Mutating a minibinder against a pentapeptide repeat protein

An arginine flanked on both sides by glycines marks a loop of the target, a pentapeptide repeat-containing protein from an Anaerolineae bacterium. Everything said here about structure and binding comes from computed predictions, not measurements.

Target sequence: MTGVTIFAYSDVLHLVNAAVGGRGGYNFSGKNLSGANLSLTNLIQADFRQANLTGAFLSGADLSFANFSWANLSEANLVRTNLRMAYLRYAYLSGADLFRANLTMADLRNADLTEAYLDEVNLRAAKYNHATKWPEDFDFRRSYAIYVD

Starting binder, 93 residues: DNLTLEELKFLLKQGILELVGEFSGKLEKVQAKVKDDPEKAEKFNKIIKEMKEKFVEILKEIPPKFSEEINEMYLKKFKELFEETLEKAKKLQ

Modelled complex:
Amino acid sequence: MTGVTIFAYSDVLHLVNAAVGGRGGYNFSGKNLSGANLSLTNLIQADFRQANLTGAFLSGADLSFANFSWANLSEANLVRTNLRMAYLRYAYLSGADLFRANLTMADLRNADLTEAYLDEVNLRAAKYNHATKWPEDFDFRRSYAIYVD
Amino acid sequence: DNLTLEELKFLLKQGILELVGEFSGKLEKVQAKVKDDPEKAEKFNKIIKEMKEKFVEILKEIPPKFSEEINEMYLKKFKELFEETLEKAKKLQ
């Protein structure tokens, strides 16, 4: 027999939301969120412009339409994140773990993805330009991303 | 650097959820070690029930205004509750 669950996630989330409140569409622009645990959160359209997210835990988060322009995501855990249509222009993603992330239609122009882990990433229709830095061993030409000058 | 009210609420919620996840994992390991002894399993369940009641009590104490200092105070209260619970549970092993 499996053990009795200590906390059911949905029960805790309900209790915490009722006690604390809050809404989506958060504005974190310019904030220091290094090492923050934002895993499995709804961050649709969140504003992270110029935020420090170095080493943050974002796995499984819904970051669709989020704005990461000039954000520092170096070494962040973005495993299985939804980054569809996210704005990542000039973002620092060096060493970030993007395993199985969804970057469809994301804007990666001028982004720094050096040493990022892009295995099984979905880059279909993502935008990149001459200034986008890709990991050395990643064949971005087979990714279905779109070059935009 | 200054966090808004909505950002403070979000970060407090995420901090609480992180602690719950961490300590639930640790408590499940203790539960696995006592599950085959009905007396110890019953004592374990009582410890968990008391923890959940205190968890709700701490949530009710959270004021409708937030700051980094208030957030840190409540995160410390939750962490201490979970640490105390884990120590009690480990004594059953």

The starting design has no reliably predicted position on the target. Each step mutates the baseline, meaning the best binder so far.

Problem: Would Phe10Asp + Leu17Ile + Glu18Asp + Glu28Lys hurt the binder's grip on the target?

Solution: No, the predicted grip improves, and this becomes the baseline. The binder now docks, with all four mutations on its first helix. Its Asp10 forms a salt bridge with target Arg23 and hydrogen-bonds to that residue's backbone. Its Ile17 nestles against target Leu13, Tyr26 and Phe28, its Lys28 lies on target Ile6, and its Asp18 grazes target Lys31. This step cannot credit any single mutation.

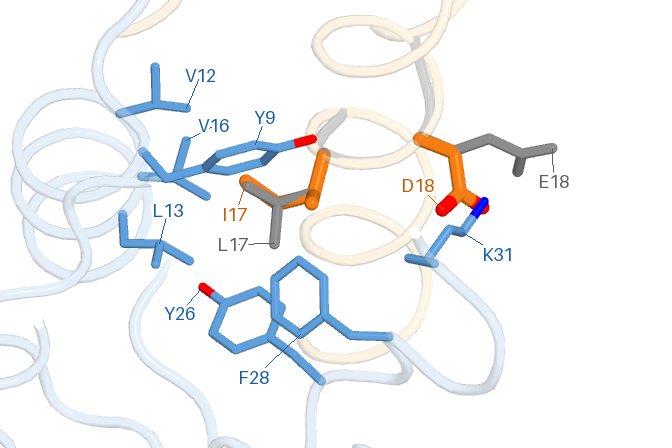
Leu17Ile and Glu18Asp near target Leu13, Tyr26, Phe28 and Lys31, with the old binder laid onto the new pose, old side chains gray, new ones orange and target residues blue. In every panel, a dashed line is a polar contact in that particular model; the text goes by what most predictions agree on, which may be fewer bonds.

Problem: Is Lys9Leu expected to increase affinity for the target?

Solution: No; a decrease is expected, so the baseline stands. Lys9, on the binder's first helix, rests against target Val20 and Gly22, and with leucine no dependable pose remains. A long, flexible side chain may suit the entrance to this loop better than a branched one.

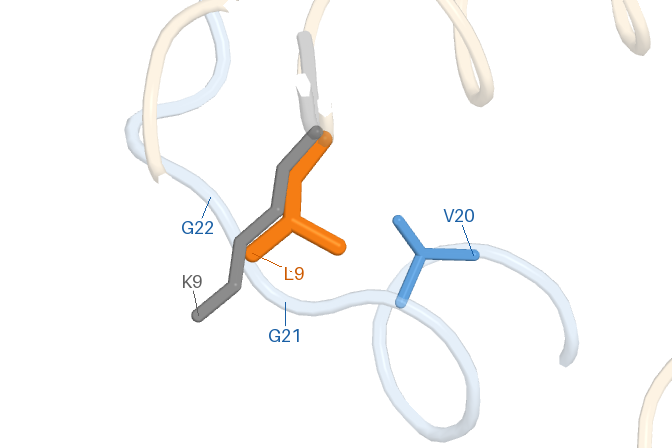
Lys9Leu laid onto the earlier pose, beside target Val20, Gly21 and Gly22.

Problem: If Lys35Arg were adopted, would it be worth keeping?

Solution: Not especially; predicted binding barely changes, and it is dropped. Lys35, in a binder loop, only brushes target Met1, and arginine finds no lasting partner. The position appears peripheral.

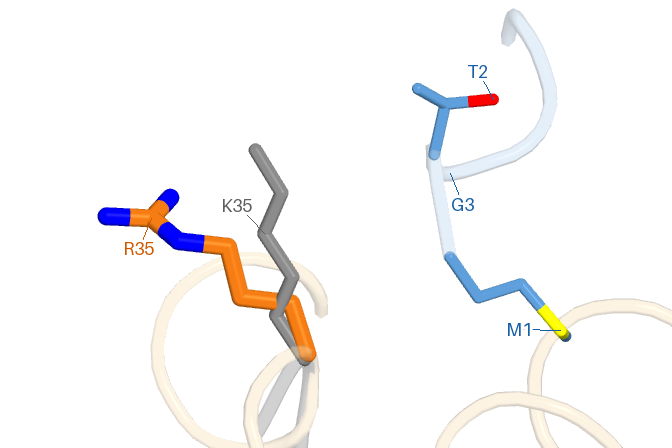
Lys35Arg with target Met1, Thr2 and Gly3.

Problem: Does Gln14Glu make a better or a worse binder?

Solution: A worse one, as modelled, so glutamine stays. On the binder's first helix, Gln14 lies against target Asn27 and hydrogen-bonds to its backbone. The glutamate variant cannot be placed with confidence. Glutamate has a similar shape but is charged and lacks the amide's hydrogen-bond donor, and either difference could matter.

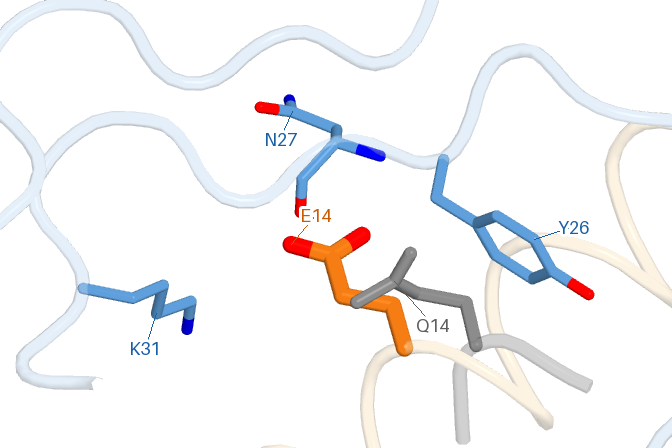
Gln14Glu with target Tyr26, Asn27 and Lys31.

Problem: Does Lys28Leu make the binder stickier to the target?

Solution: No, it is predicted to be about equally sticky, and is set aside. Both side chains lean on target Ile6, suggesting that lysine's hydrocarbon stem already does what leucine can. An added contact between binder Lys52 and target Phe7 brings no evident benefit.

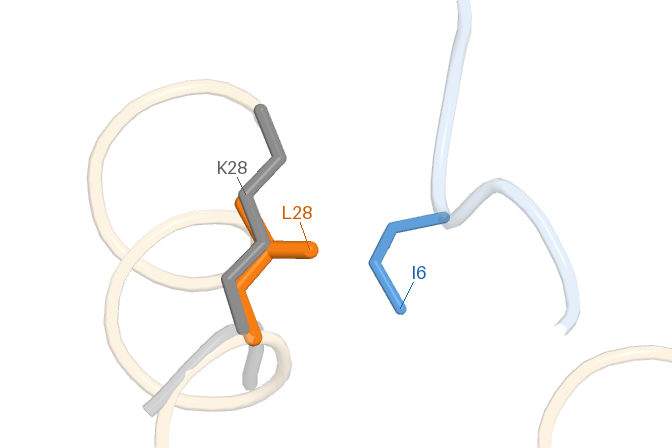
Lys28Leu with target Ile6.

Problem: Would Lys9Ser hurt the binder's grip?

Solution: Yes, it is expected to weaken binding, and lysine is retained. Where binder Lys9 meets target Val20 and Gly22, serine leaves the docking uncertain. Since both a greasy and a small polar replacement fall short, lysine's reach or charge probably matters.

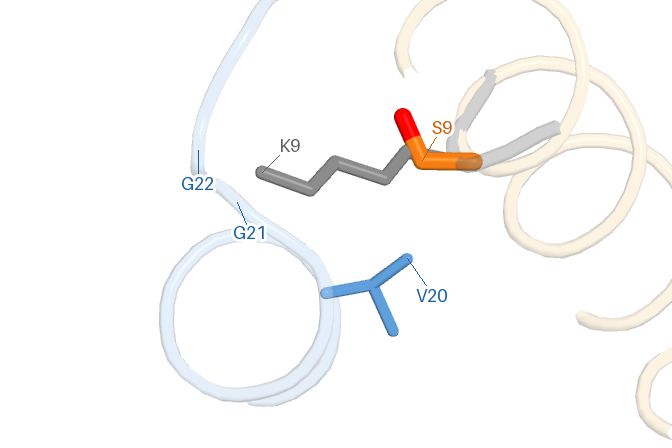
Lys9Ser with target Val20, Gly21 and Gly22.

Problem: Is Val20Phe expected to increase affinity?

Solution: Yes, an increase is expected, and it joins the baseline. On the binder's first helix, valine touches target Phe7 and Val12, while phenylalanine also reaches target Ala8 and Tyr9. The ring plausibly covers this nonpolar patch more fully. Elsewhere, binder Lys52 gains target Phe7, and binder Phe55 gains target Leu15 and Val16. Binder Leu27 and Phe44 leave target Ile6, and binder Gln31 loses its hydrogen bond to the backbone of target Val4.

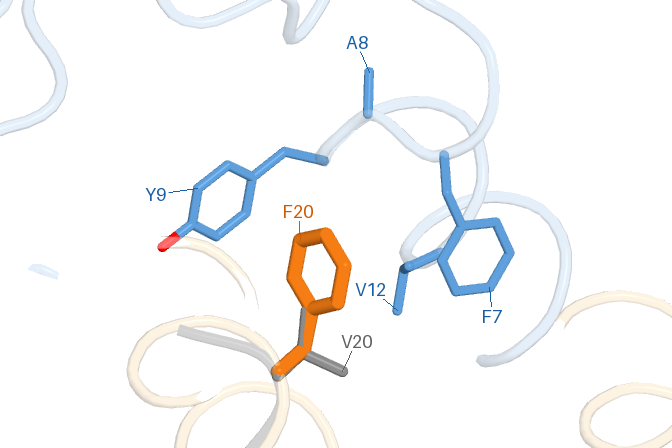
Val20Phe with target Phe7, Ala8, Tyr9 and Val12.

Problem: If Gln14Glu were adopted on this new baseline, would it be worth keeping?

Solution: No, predicted binding declines sharply. Binder Gln14 still bonds to the backbone of target Asn27, and glutamate again leaves no trustworthy pose. The binder's new phenylalanine evidently cannot compensate.

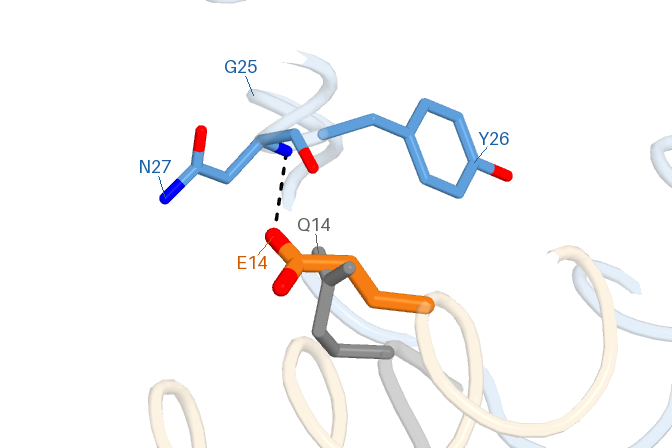
Gln14Glu with target Gly25, Tyr26 and Asn27.

Problem: Does Asp10Tyr + Lys13Leu + Gln14Ser + Asn45Met give a better or a worse binder?

Solution: A far worse one is predicted, and the set is discarded. Each original residue hydrogen-bonds to the target's backbone: binder Asp10 to target Arg23, binder Lys13 to target Gly21, binder Gln14 to target Asn27, and Asn45, on the binder's second helix, to target Gly3. The variant has no settled pose. Removing these polar anchors and the aspartate's salt bridge together is a likely cause, but the blame cannot be divided.

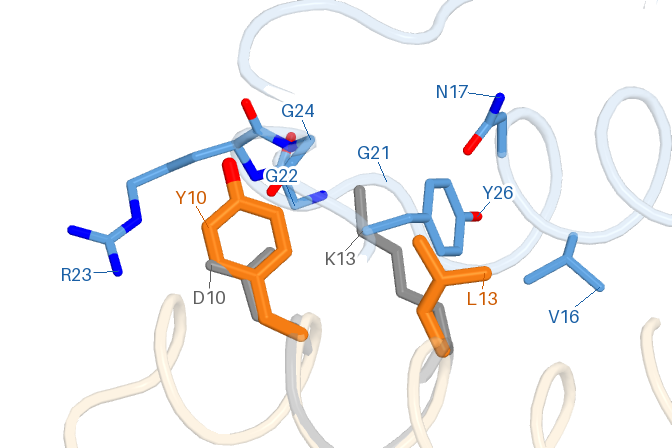
Lys13Leu and Asp10Tyr laid onto the earlier pose, near target Val16, Gly21, Arg23 and Tyr26.

Problem: Does Gln14Arg make the binder stickier?

Solution: No, it is modelled as much less sticky, and the baseline holds. Glutamine's hold on target Asn27 gives way to uncertain docking. Arginine can donate hydrogen bonds, so a donor alone is not enough. With either charge faring poorly, the site seems to prefer a neutral amide of glutamine's size.

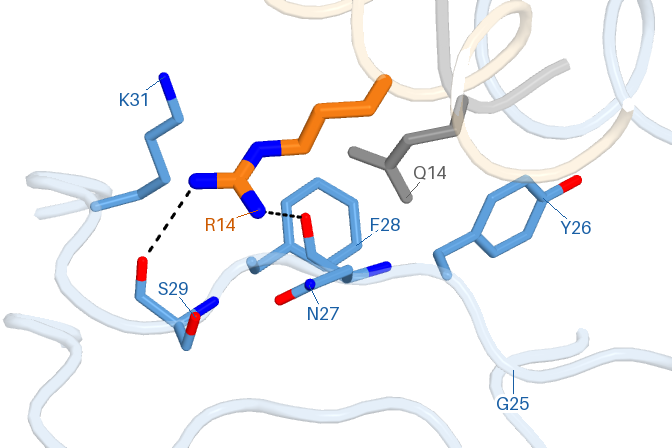
Gln14Arg with target Tyr26, Asn27, Phe28 and Lys31.

Problem: Would Ile17Met hurt the binder's grip?

Solution: No, predicted binding holds steady, though without a gain isoleucine stays. Both residues contact target Val12, Leu13 and Tyr26. Methionine trades target Phe28 for Tyr9, and one aromatic neighbor may make up for the other.

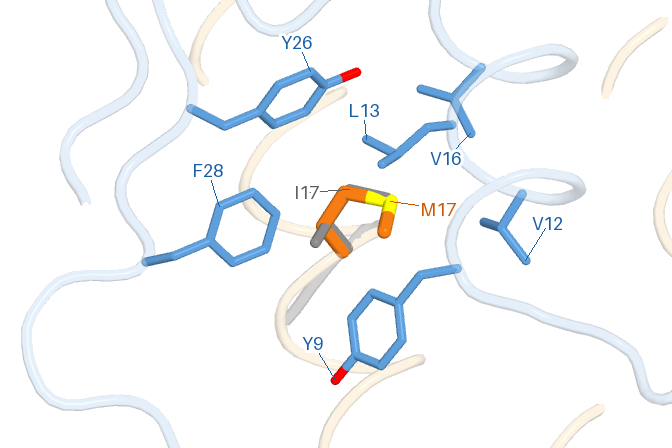
Ile17Met with target Tyr9, Val12, Leu13, Tyr26 and Phe28.

Problem: Is Asp10Met expected to increase affinity?

Solution: Yes, an increase is expected, and it is carried forward. Aspartate's salt bridge and hydrogen bond to target Arg23 vanish, and methionine lies along target Gly25 and Tyr26. Binder Glu6 and Lys13 now bond to the backbone of target Arg23, while binder Lys9 leaves target Gly22 and binder Leu12 leaves target Val20. The gain may come from adding nonpolar contact while neighbors take over the hydrogen bonding.

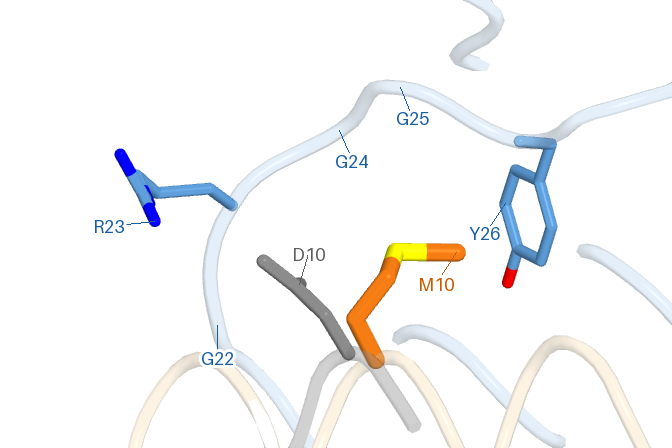
Asp10Met with target Arg23, Gly25 and Tyr26.

Problem: If Phe20Trp were adopted, would it be worth keeping?

Solution: No, computed binding declines. Tryptophan retains target Phe7, Tyr9 and Val12 but exchanges target Ala8 for Ile6. Binder Lys28 and Gln31 also pick up target Ile6, the glutamine leaving target Val4, and binder Lys52 bonds to the backbone of target Thr5. Despite these new contacts, the larger ring may push the interface into a poorer fit.

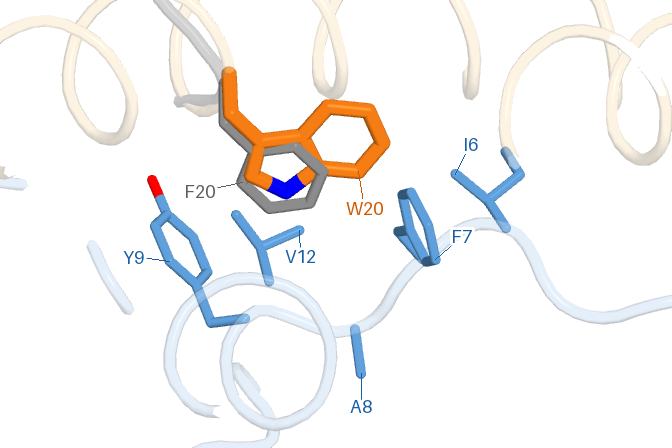
Phe20Trp with target Ile6, Phe7, Ala8, Tyr9 and Val12.

Problem: Does Asn45Val turn this into a better or a worse binder?

Solution: A better one by prediction, and the new baseline. Asparagine at this stage sits against target Val4, as does valine, while binder Phe44 loses touch with that residue. The contacts do not explain the gain, though a nonpolar side chain may be easier to bury here than an amide.

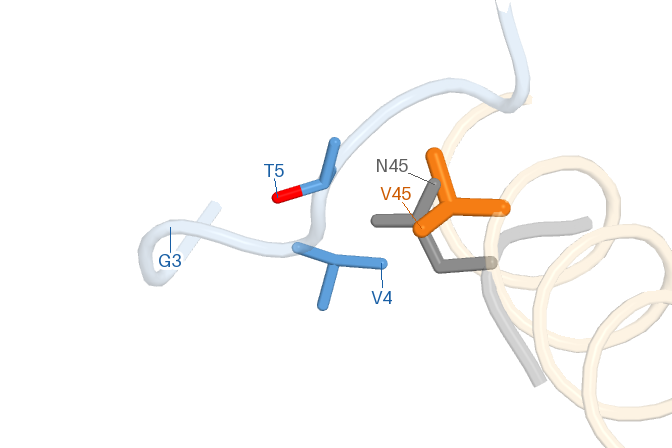
Asn45Val with target Gly3, Val4 and Thr5.

Problem: Does Ile17Leu make the binder stickier?

Solution: No, it is predicted to be far less sticky, so isoleucine remains. Leucine keeps target Val12, Leu13 and Tyr26 but loses target Tyr9 and Phe28, both of which isoleucine now reaches. A hydrogen bond from binder Lys13 to target Asn17 and a contact from binder Val45 to target Ile6 do not compensate. Since the tolerated methionine touches target Tyr9, reaching at least one of those rings may be what counts. This reversal also suggests that Leu17Ile contributes to the first step's gain.

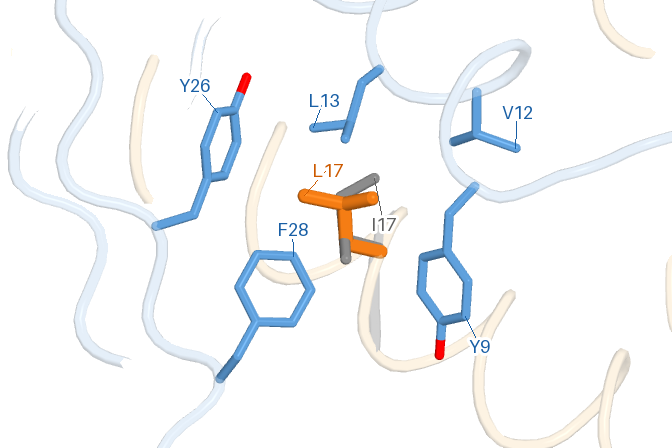
Ile17Leu with target Tyr9, Val12, Leu13, Tyr26 and Phe28.

Problem: Would Glu6Ser hurt the binder's grip?

Solution: No, binding is expected to hold steady, and the baseline is unchanged. Glu6, early in the binder's first helix, touches target Arg23 and bonds to its backbone, whereas serine makes no consistent contact. That bond seems dispensable, perhaps because binder Lys13 also holds this backbone.

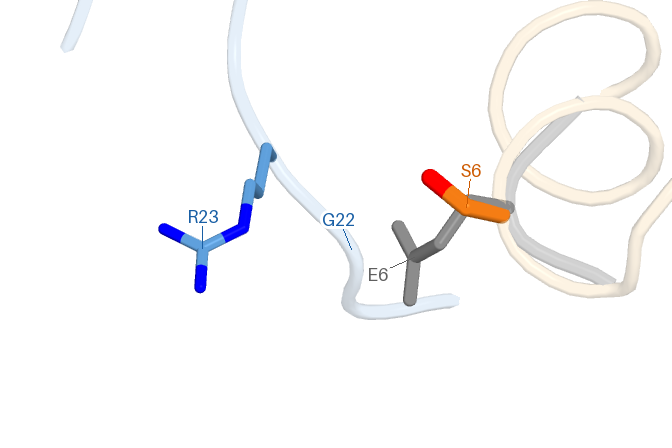
Glu6Ser with target Gly22 and Arg23.

Problem: Is Val45Leu expected to increase affinity?

Solution: No; little change is expected, and valine stays. Leucine gives up target Val4 and only skims target Ile6. Valine's advantage may therefore owe more to replacing asparagine than to any particular contact.

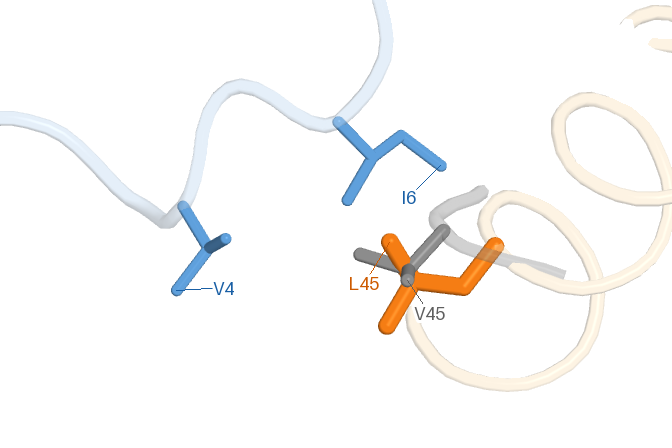
Val45Leu with target Val4 and Ile6.

Problem: If Lys13His + Asp18Leu + Ser24Glu + Val56Leu were adopted, would the set be worth keeping?

Solution: No, predicted binding declines steeply, and no convincing pose survives. In the baseline, binder Lys13 stretches across target Val16, Val20 and Tyr26 and bonds to the backbone of target Gly21 and Arg23. Binder Asp18 and Ser24 merely graze target Lys31 and Tyr9, respectively, and Val56, on the binder's second helix, meets target Leu15. Losing the lysine is the likeliest cause, but no variant isolates it.

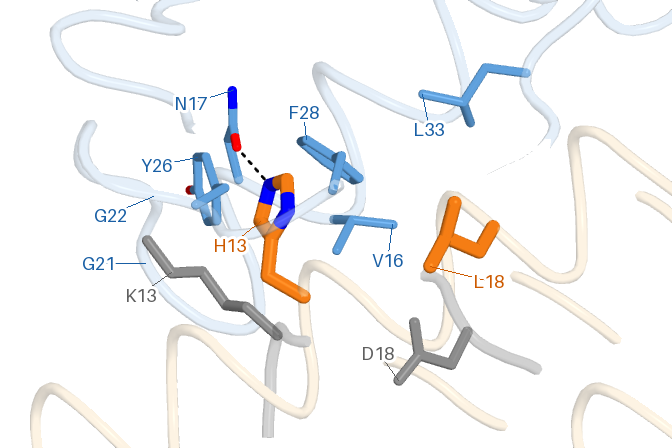
Lys13His and Asp18Leu with target Val16, Gly21, Tyr26 and Phe28.

The best design carries Phe10Met + Leu17Ile + Glu18Asp + Val20Phe + Glu28Lys + Asn45Val. It is predicted to bind far better than the start, with a confidently modelled interface.

Final binder: DNLTLEELKMLLKQGIIDLFGEFSGKLKKVQAKVKDDPEKAEKFVKIIKEMKEKFVEILKEIPPKFSEEINEMYLKKFKELFEETLEKAKKLQ

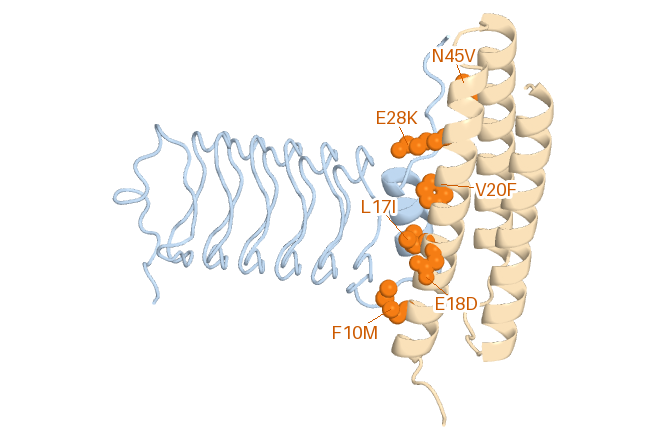
The whole final complex, with the target pale blue, the binder pale orange and side chains that differ from the start as orange spheres.

The predictions favor a binder whose first helix lays well-fitted nonpolar side chains on the target. Binder position 20 does best with phenylalanine against target Phe7, Ala8, Tyr9 and Val12. Position 17 takes isoleucine or methionine among target Val12, Leu13 and the nearby rings, and position 10 does better with methionine on target Gly25 and Tyr26 than with a salt-bridging aspartate. On the second helix, position 45 accepts valine or leucine. Binder Met51, Lys52, Phe55, Val56 and Leu59 together cover target Phe7, Leu15, Val16 and Ala19, though none is tested alone.

Along the target's glycine-rich loop, the predictions favor long polar side chains: lysine at binder position 9 beside target Val20, glutamine at 14 for the backbone of target Asn27, and probably lysine at 13 for the backbone of target Gly21 and Arg23. Binder positions 6, 28 and 35 tolerate the single swaps tried. The choices predicted to weaken binding, and so to avoid, are leucine or serine at 9, glutamate or arginine at 14, leucine at 17 and tryptophan at 20.